Nanobody design against an ABM domain-containing protein

The starting design was a nanobody (VHH) that sat against a helical face and neighbouring loop of an ABM domain-containing protein from a Solirubrobacterales bacterium. All structures and binding effects described here were computed, not measured in a laboratory. Numbering is sequential along each chain and follows no antibody scheme.

Target: MAVGLRIKFEGGTQEQYDALHSHMGVDQNPPQGLIFHSAGPIEGGWGVIDFWQSREAFDRFVQSRLQPALQELGDRTMQTPPDVREFPVHNITKP

Starting design: EVQLVESGGGVVQPGGSLRLSCVASRINFNYYMMAWYRQTPGNQRDWLATIISKGNINYADSVKGRFTVSRDNAKNTVYLQMNSLRPEDTALYYCRDLLTGYWGQGTLVTVSS

Computed backbone of the complex, before any changes:
């Protein structure tokens, strides 16, 4: 089942996100099961809205790519835990 | 799939110590965004400590100086060392993976005279 994720990094910055995003190479090597990724500034931090083919696909990306990147980058990237809110995807309309 | 397993809970006298363990399946655990919480019956879960990255660990005021978070990279394990335990520390203790939002099942700590 496809899932949507609303993610907030309290206090997160564009520079912290860019370091993390470019280090993982997501644009060059999109994770398996990623449907759509978006990121931008929000009140109080940095926001990500994702759609994945399954929650398991997101979890695999976290374990295999995100966690190692956070370890390697240390204080050059996000310094607060994400607030991750999941919802089931009933429908996706693409232009 | 990531699973979190807490262990090390038990019964201890006031003033005693316990060390809780949290093991995350299937991955090197060096710099996980992980947190410890506890819950007493009828109450919401209380935050105790967060490990953000290497050298960045934060504690709730209620446990600062008594509880210590540590890691063992060889065992992929995060620990909560609890010293000077009091009856009010009796609770179900959870670790949480802050990147995925998953909780473990919890380990029971009972502090009684």
């Amino acid at each position: 089942m496809a899932v949507g994720l609303r993610i907030k990094f309290e206090g997160g910055t564009q520079e912290q996100y860019d370091a993390l995003h470019s280090h993982m190479g997501v644009d060059q090597n999109p994770p398996q099961g990623l449907i759509f990724h978006s990121a931008g500034p929000i009140e109080g931090g940095w926001g990500v809205i994702d759609f994945w083919q399954s929650r398991e696909a997101f979890d695999r990306f976290v374990q295999s790519r995100l966690q190692p990147a956070l370890q390697e980058l240390g204080d050059r990237t996000m310094q607060t835990p994400p607030d991750v809110r999941e919802f089931p995807v009933h429908n996706i309309t693409k232009p | 799939e990531v699973q979190l397993v807490e262990s090390g809970g038990g019964v201890v006298q006031p003033g005693g110590s316990l060390r809780l363990s949290c093991v995350a399946s299937r991955i090197n655990f060096n710099y996980y965004m992980m947190a410890w919480y506890r819950q007493t019956p009828g109450n919401q879960r209380d935050w105790l400590a967060t490990i953000i990255s290497k050298g960045n660990i934060n504690y709730a005021d209620s446990v600062k100086g008594r509880f210590t978070v540590s890691r063992d990279n060889a065992k992929n394990t995060v620990y909560l060392q609890m010293n000077s335990l009091r009856p009010e520390d009796t609770a179900l203790y959870y670790c949480r993976d802050l990147l995925t939002g998953y909780w473990g099942q919890g380990t029971l700590v009972t502090v009684s005279s």

In the binder's CDR3, Leu99 lay against the target's Val62, Gln67, Leu70 and Pro82, while Thr100 and Tyr102 reached its Arg55, Asp59 and Val62. The binder's Met33, Ile52 and Leu98 gathered around target Pro81, and its Val2 and Asn30 touched target Gln63 and Gln71, respectively. Each candidate was made from, and compared with, the best design so far, called the incumbent.

Candidate 1. Y31T, in CDR1, ranked lower. The binder's Tyr31 had only grazed target Gln71, yet with the smaller threonine no reliable pose emerged. So faint a contact did not explain the result.

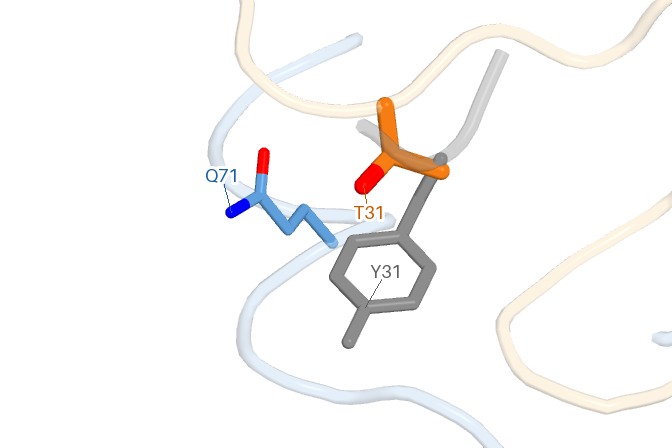
Y31T near target Gln71, laid onto the earlier pose, with the old side chain gray, the new one orange and target residues blue. Each close-up shows one of several predicted models, with close polar atoms joined by dashes; some don't hold up in repeat predictions, and the text doesn't count them.

Candidate 2. Y31D also gave a predicted loss. Aspartate put a charge where the ring had brushed target Gln71, and the binder's placement became uncertain. Again the contacts offered no clear cause.

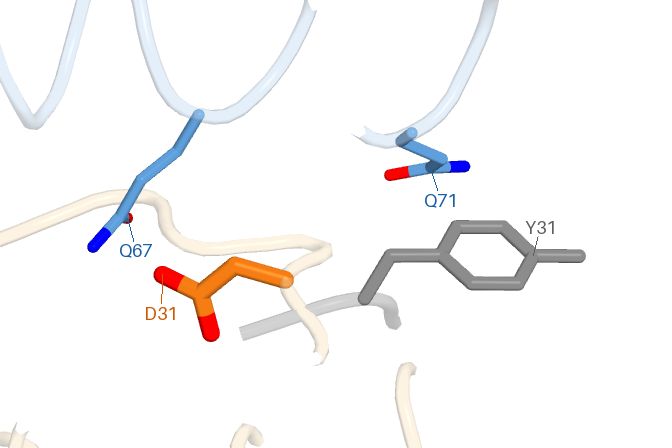
Y31D laid onto the earlier pose, with target Gln67 and Gln71.

Candidate 3. S53L in CDR2, with L98M and Y102N in CDR3, ranked lower and had no dependable pose. The binder's Ser53 had scarcely reached target Gln79, Leu98 had rested on target Pro81, and Tyr102 had lain against target Arg55 and Asp59, hydrogen bonding to the latter. Asparagine may have been too short to replace the tyrosine, but the three effects could not be separated.

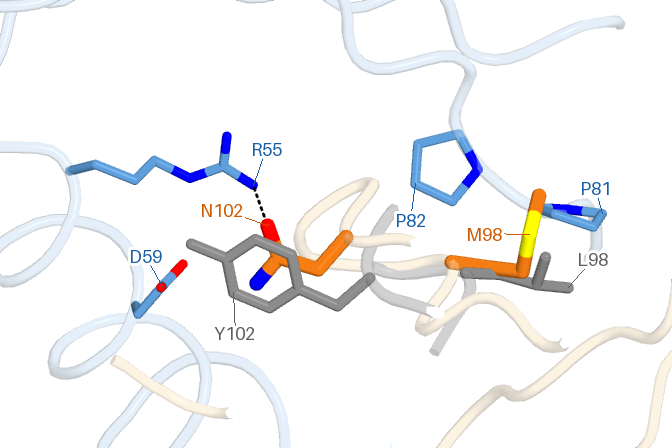
L98M and Y102N with target Arg55, Asp59, Pro81 and Pro82.

Candidate 4. For T100D, in CDR3, the predicted effect was negative. The binder's Thr100 had packed against target Val62 and bonded to target Arg55 through its own backbone. The variant found no convincing placement, perhaps because a carboxylate was unwelcome beside the nonpolar valine and the target's acidic Asp59.

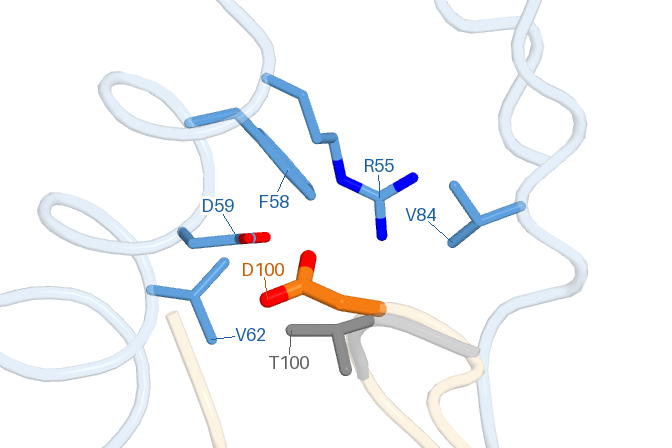
T100D laid onto the earlier pose, with target Arg55, Asp59 and Val62.

Candidate 5. L98F, in CDR3, brought a large predicted gain and became the incumbent. Leucine had touched only target Pro81, whereas phenylalanine covered the loop from Gln79 to Pro82, and its broad ring probably suited the two prolines. The pose shifted, so that the binder's Tyr31 formed backbone hydrogen bonds to target Gln67 and Gln71 and packed on target Pro68. The binder's Val2 left target Gln63, and its Met33 and Ile52 left target Pro81.

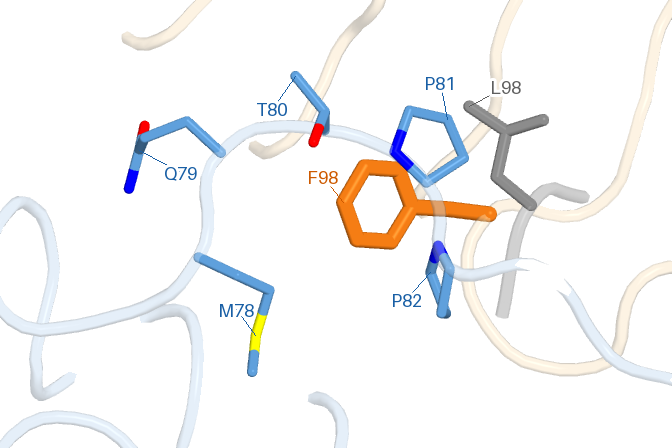
L98F with the target loop from Met78 to Pro82.

Candidate 6. Y32R, in CDR1, was expected to be a weaker binder. Tyrosine had lightly touched target Gln67 and Gln71, and arginine did no more with Gln63 and Gln67. The binder's Met33 gained a backbone bond to target Gln67, but its Ile27, Tyr31 and Asn56 lost contacts with target Gln63, Pro68 and Gln79, respectively. Those losses may have outweighed the new bond.

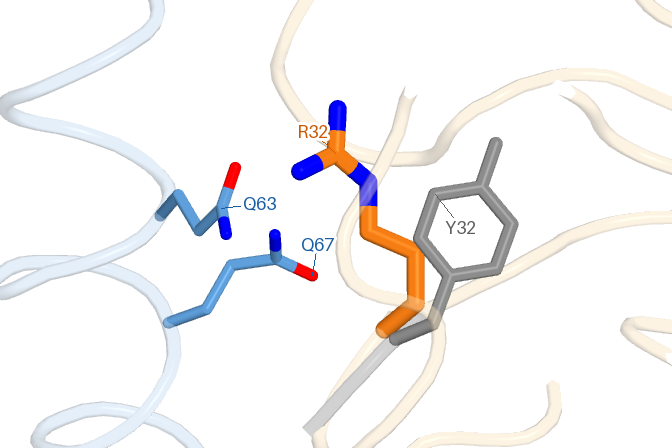
Y32R with target Gln63 and Gln67.

Candidate 7. Y102F ranked far lower. Phenylalanine kept the ring that had lain against target Arg55 and Asp59 but lacked the hydroxyl, and no reliable pose remained. This suggested that the hydrogen bond to Asp59 was an important anchor.

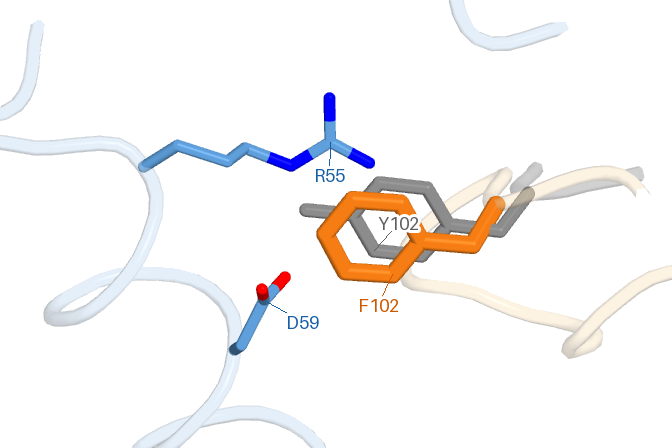
Y102F with target Arg55 and Asp59.

Candidate 8. R26H in CDR1, with F98I and T100I in CDR3, produced a large predicted loss. The binder's Arg26 had made a backbone bond to target Gln63, Phe98 had covered the target's proline loop, and Thr100 had met target Arg55 and Val62. The variant could not be placed with confidence. Removing the ring at 98 was a plausible cause, though it was not isolated here.

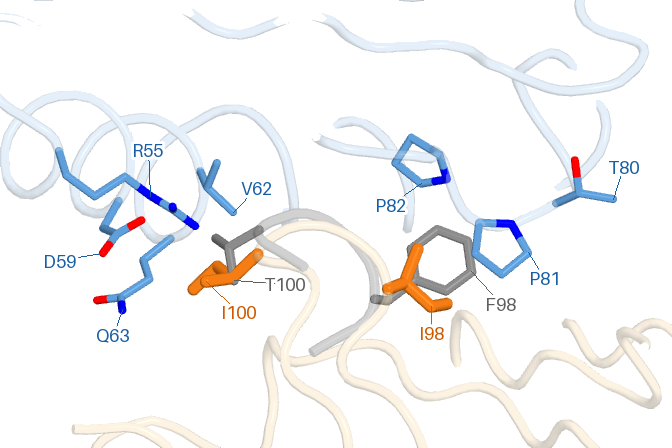
F98I and T100I with target Arg55, Val62, Pro81 and Pro82.

Candidate 9. L99R, in CDR3, was expected to be a much weaker binder. Leucine had nestled among the target's Val62, Leu66, Gln67, Leu70 and Pro82, and arginine left no dependable pose. Burying a long, charged side chain in that mostly hydrophobic patch was probably too costly.

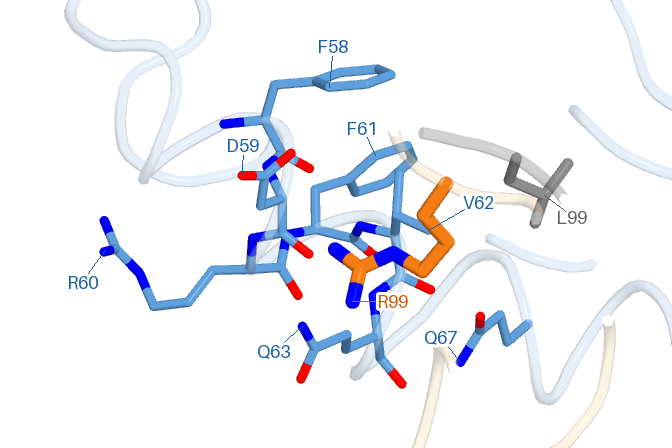
L99R laid onto the earlier pose, with target Val62, Gln63 and Gln67.

Candidate 10. Y31D, now alongside Phe98, ranked higher and became the incumbent. Aspartate kept the backbone bonds to target Gln67 and Gln71 but gave up the ring's packing on Pro68 and Gln71. The binder's Ile27 and Ile52 also lost touch with target Gln63 and Gln79. These contacts did not account for the gain, but the contrast with candidate 2 showed that a substitution's effect could depend on the rest of the design.

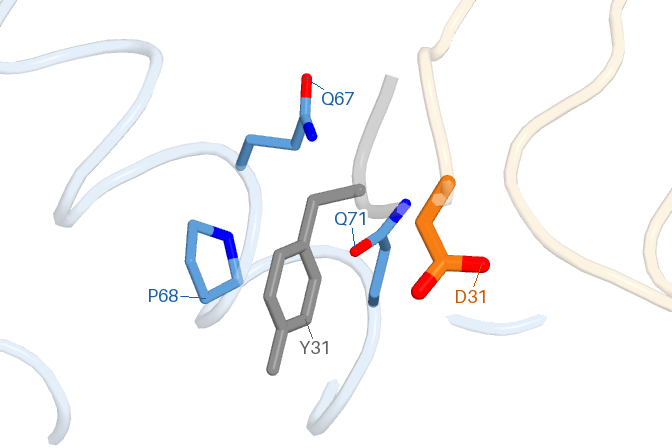
Y31D with target Gln67, Pro68 and Gln71.

Candidate 11. For T50V and S53T in CDR2, combined with T100G, the predicted effect was strongly negative, and the pose became uncertain. The binder's Thr50 had hydrogen bonded to the backbone of target Gln79, which a valine side chain cannot do, while Ser53 had only skimmed target Gln71. Glycine removed the side chain with which Thr100 had packed on target Asp59 and Val62. Either loss could have mattered.

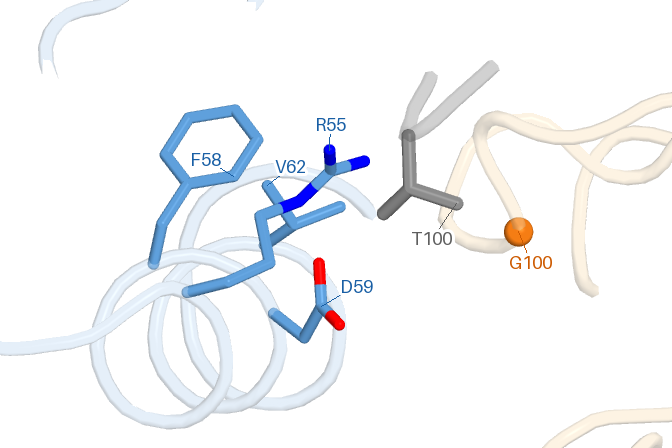
T100G laid onto the earlier pose, with target Arg55, Asp59 and Val62.

Candidate 12. M33A, in CDR1, ranked lower. Methionine had packed on target Gln67 and Gln71, whereas alanine offered only a backbone bond to Gln67. The binder's Asn28, Tyr32 and Ile52 picked up contacts with target Gln63, Gln67 and Leu70, respectively, but these apparently did not make up for the long, flexible side chain.

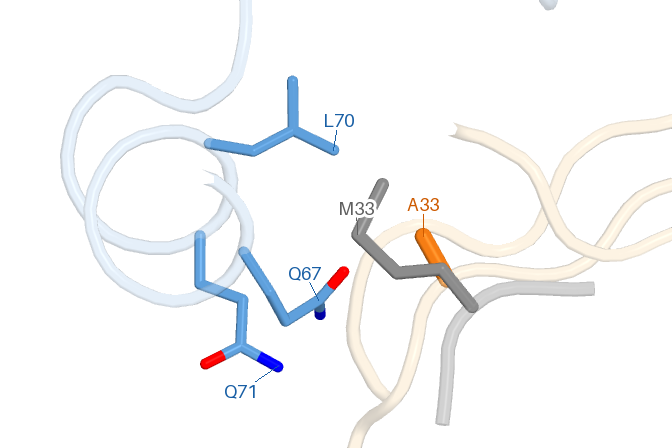
M33A with target Gln67, Leu70 and Gln71.

Candidate 13. M33R, I52T and Y102Q together ranked far lower, with no convincing placement. The binder's Met33 had lain on target Gln67 and Gln71, and Ile52 had bonded through its backbone to Gln71. Its Tyr102 had both packed on and hydrogen bonded to target Arg55 and Asp59. Losing that tyrosine fitted the result of candidate 7, although the new charge at 33 or the smaller residue at 52 could have contributed.

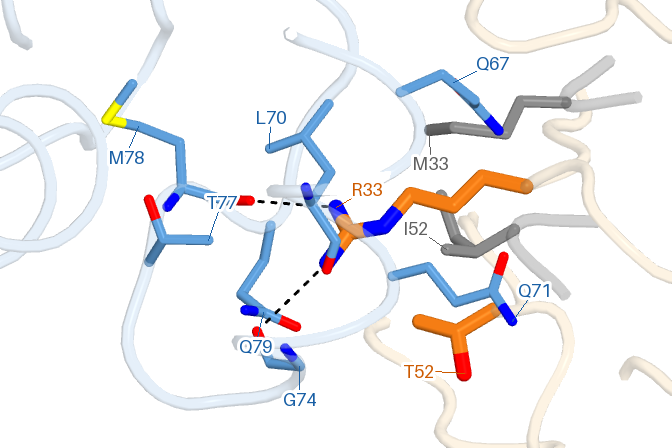
M33R and I52T with target Gln67, Leu70, Gln71 and Met78.

Candidate 14. Y32R, now alongside Asp31, gave a predicted loss. Where tyrosine had brushed target Gln67, arginine hydrogen bonded to target Gln63, and the binder's Met33 gained a backbone bond to Gln67. However, its Thr100 lost packing on target Asp59 and its Tyr102 lost the bond to target Arg55. As in candidate 6, local gains seemed to cost contacts elsewhere.

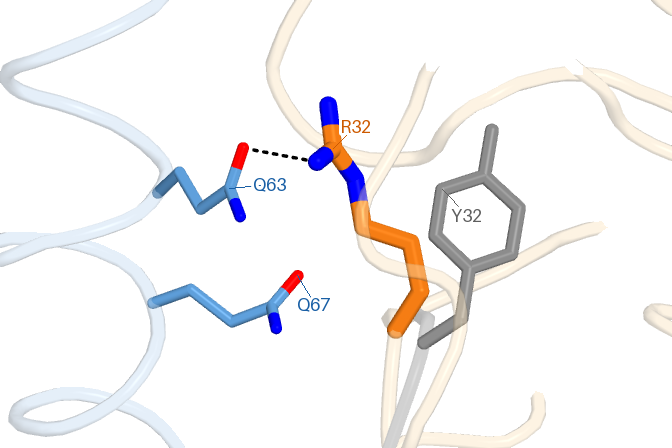
Y32R with target Gln63 and Gln67.

Candidate 15. N28T and D31L in CDR1, with G55T in CDR2, ranked higher and became the incumbent. Neither of the binder's Asn28 and Gly55 had held a steady contact; Thr28 now grazed target Gln63, and Thr55 made a backbone bond to target Arg76. Leu31 had no steady contact, giving up the aspartate's backbone bonds to target Gln67 and Gln71. Elsewhere, the binder's Phe29 and Asn30 engaged target Gln63, and its Asn58 bonded to the backbone of target Met78. Both loops may have settled more favorably, but no single substitution could be credited.

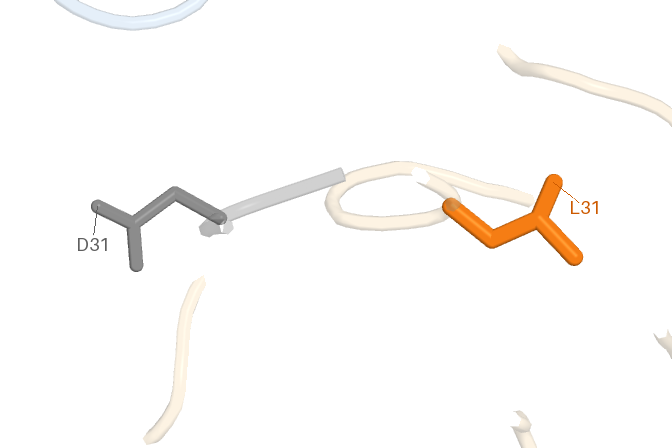
D31L, with the old binder laid onto the new pose and no target residue close enough to draw.

Candidate 16. F29Y and N30G in CDR1, with T100S, led to a large predicted loss and no reliable pose. The binder's Phe29 had packed on target Gln63, and Asn30 had bonded to it through the backbone. The added hydroxyl at 29 or a more flexible glycine at 30 may have disturbed this, while serine lacked the methyl group of Thr100, which had lain against target Asp59 and Val62. The effects could not be told apart.

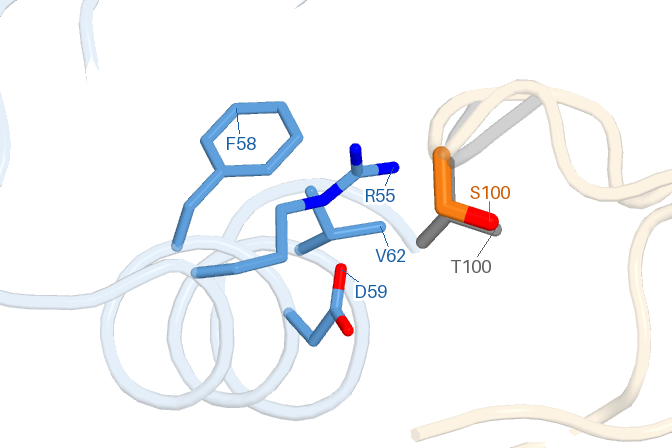
T100S with target Arg55, Asp59 and Val62.

Candidate 15 was the best design overall. It carried N28T, Y31L, G55T and L98F, ranked far higher than the start, and had a confidently predicted interface.

Final design: EVQLVESGGGVVQPGGSLRLSCVASRITFNLYMMAWYRQTPGNQRDWLATIISKTNINYADSVKGRFTVSRDNAKNTVYLQMNSLRPEDTALYYCRDFLTGYWGQGTLVTVSS

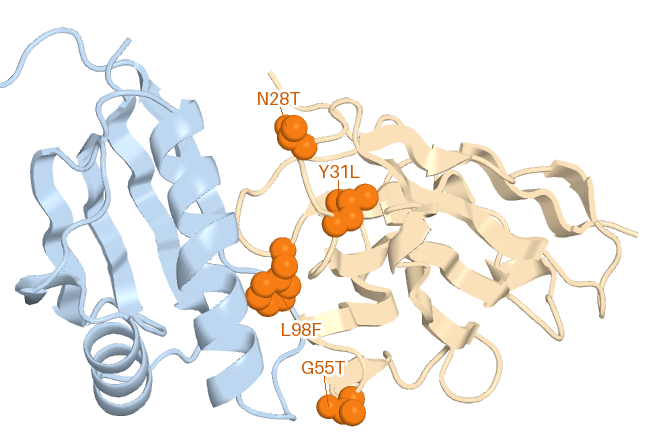
The whole final complex, with the target pale blue, the binder pale orange and side chains that differ from the start as orange spheres.

For this target, the predictions favored a hydrophobic CDR3 core with a polar anchor beside it. The binder did best with an aromatic ring at 98 over the target's Leu70, Met78 and Thr80 to Pro82, and with leucine at 99 in the patch around target Val62, Leu66 and Leu70. Threonine at 100 and tyrosine at 102, hydroxyl included, suited target Arg55 and Asp59; every candidate that replaced either ranked lower, though often with other substitutions.

Around that core, the predictions favored a long nonpolar side chain at binder position 33, against target Gln67, Leu70 and Gln71. The final model also had the binder's Phe29 and Asn30 on target Gln63, and its Trp47, Thr50, Asn56 and Asn58 bonding to the backbone of the target's loop between Asp75 and Gln79, though none of these was tested alone. Position 31 depended on context. The substitutions to avoid were arginine at 32 or 99, alanine at 33, aspartate at 100 and phenylalanine at 102.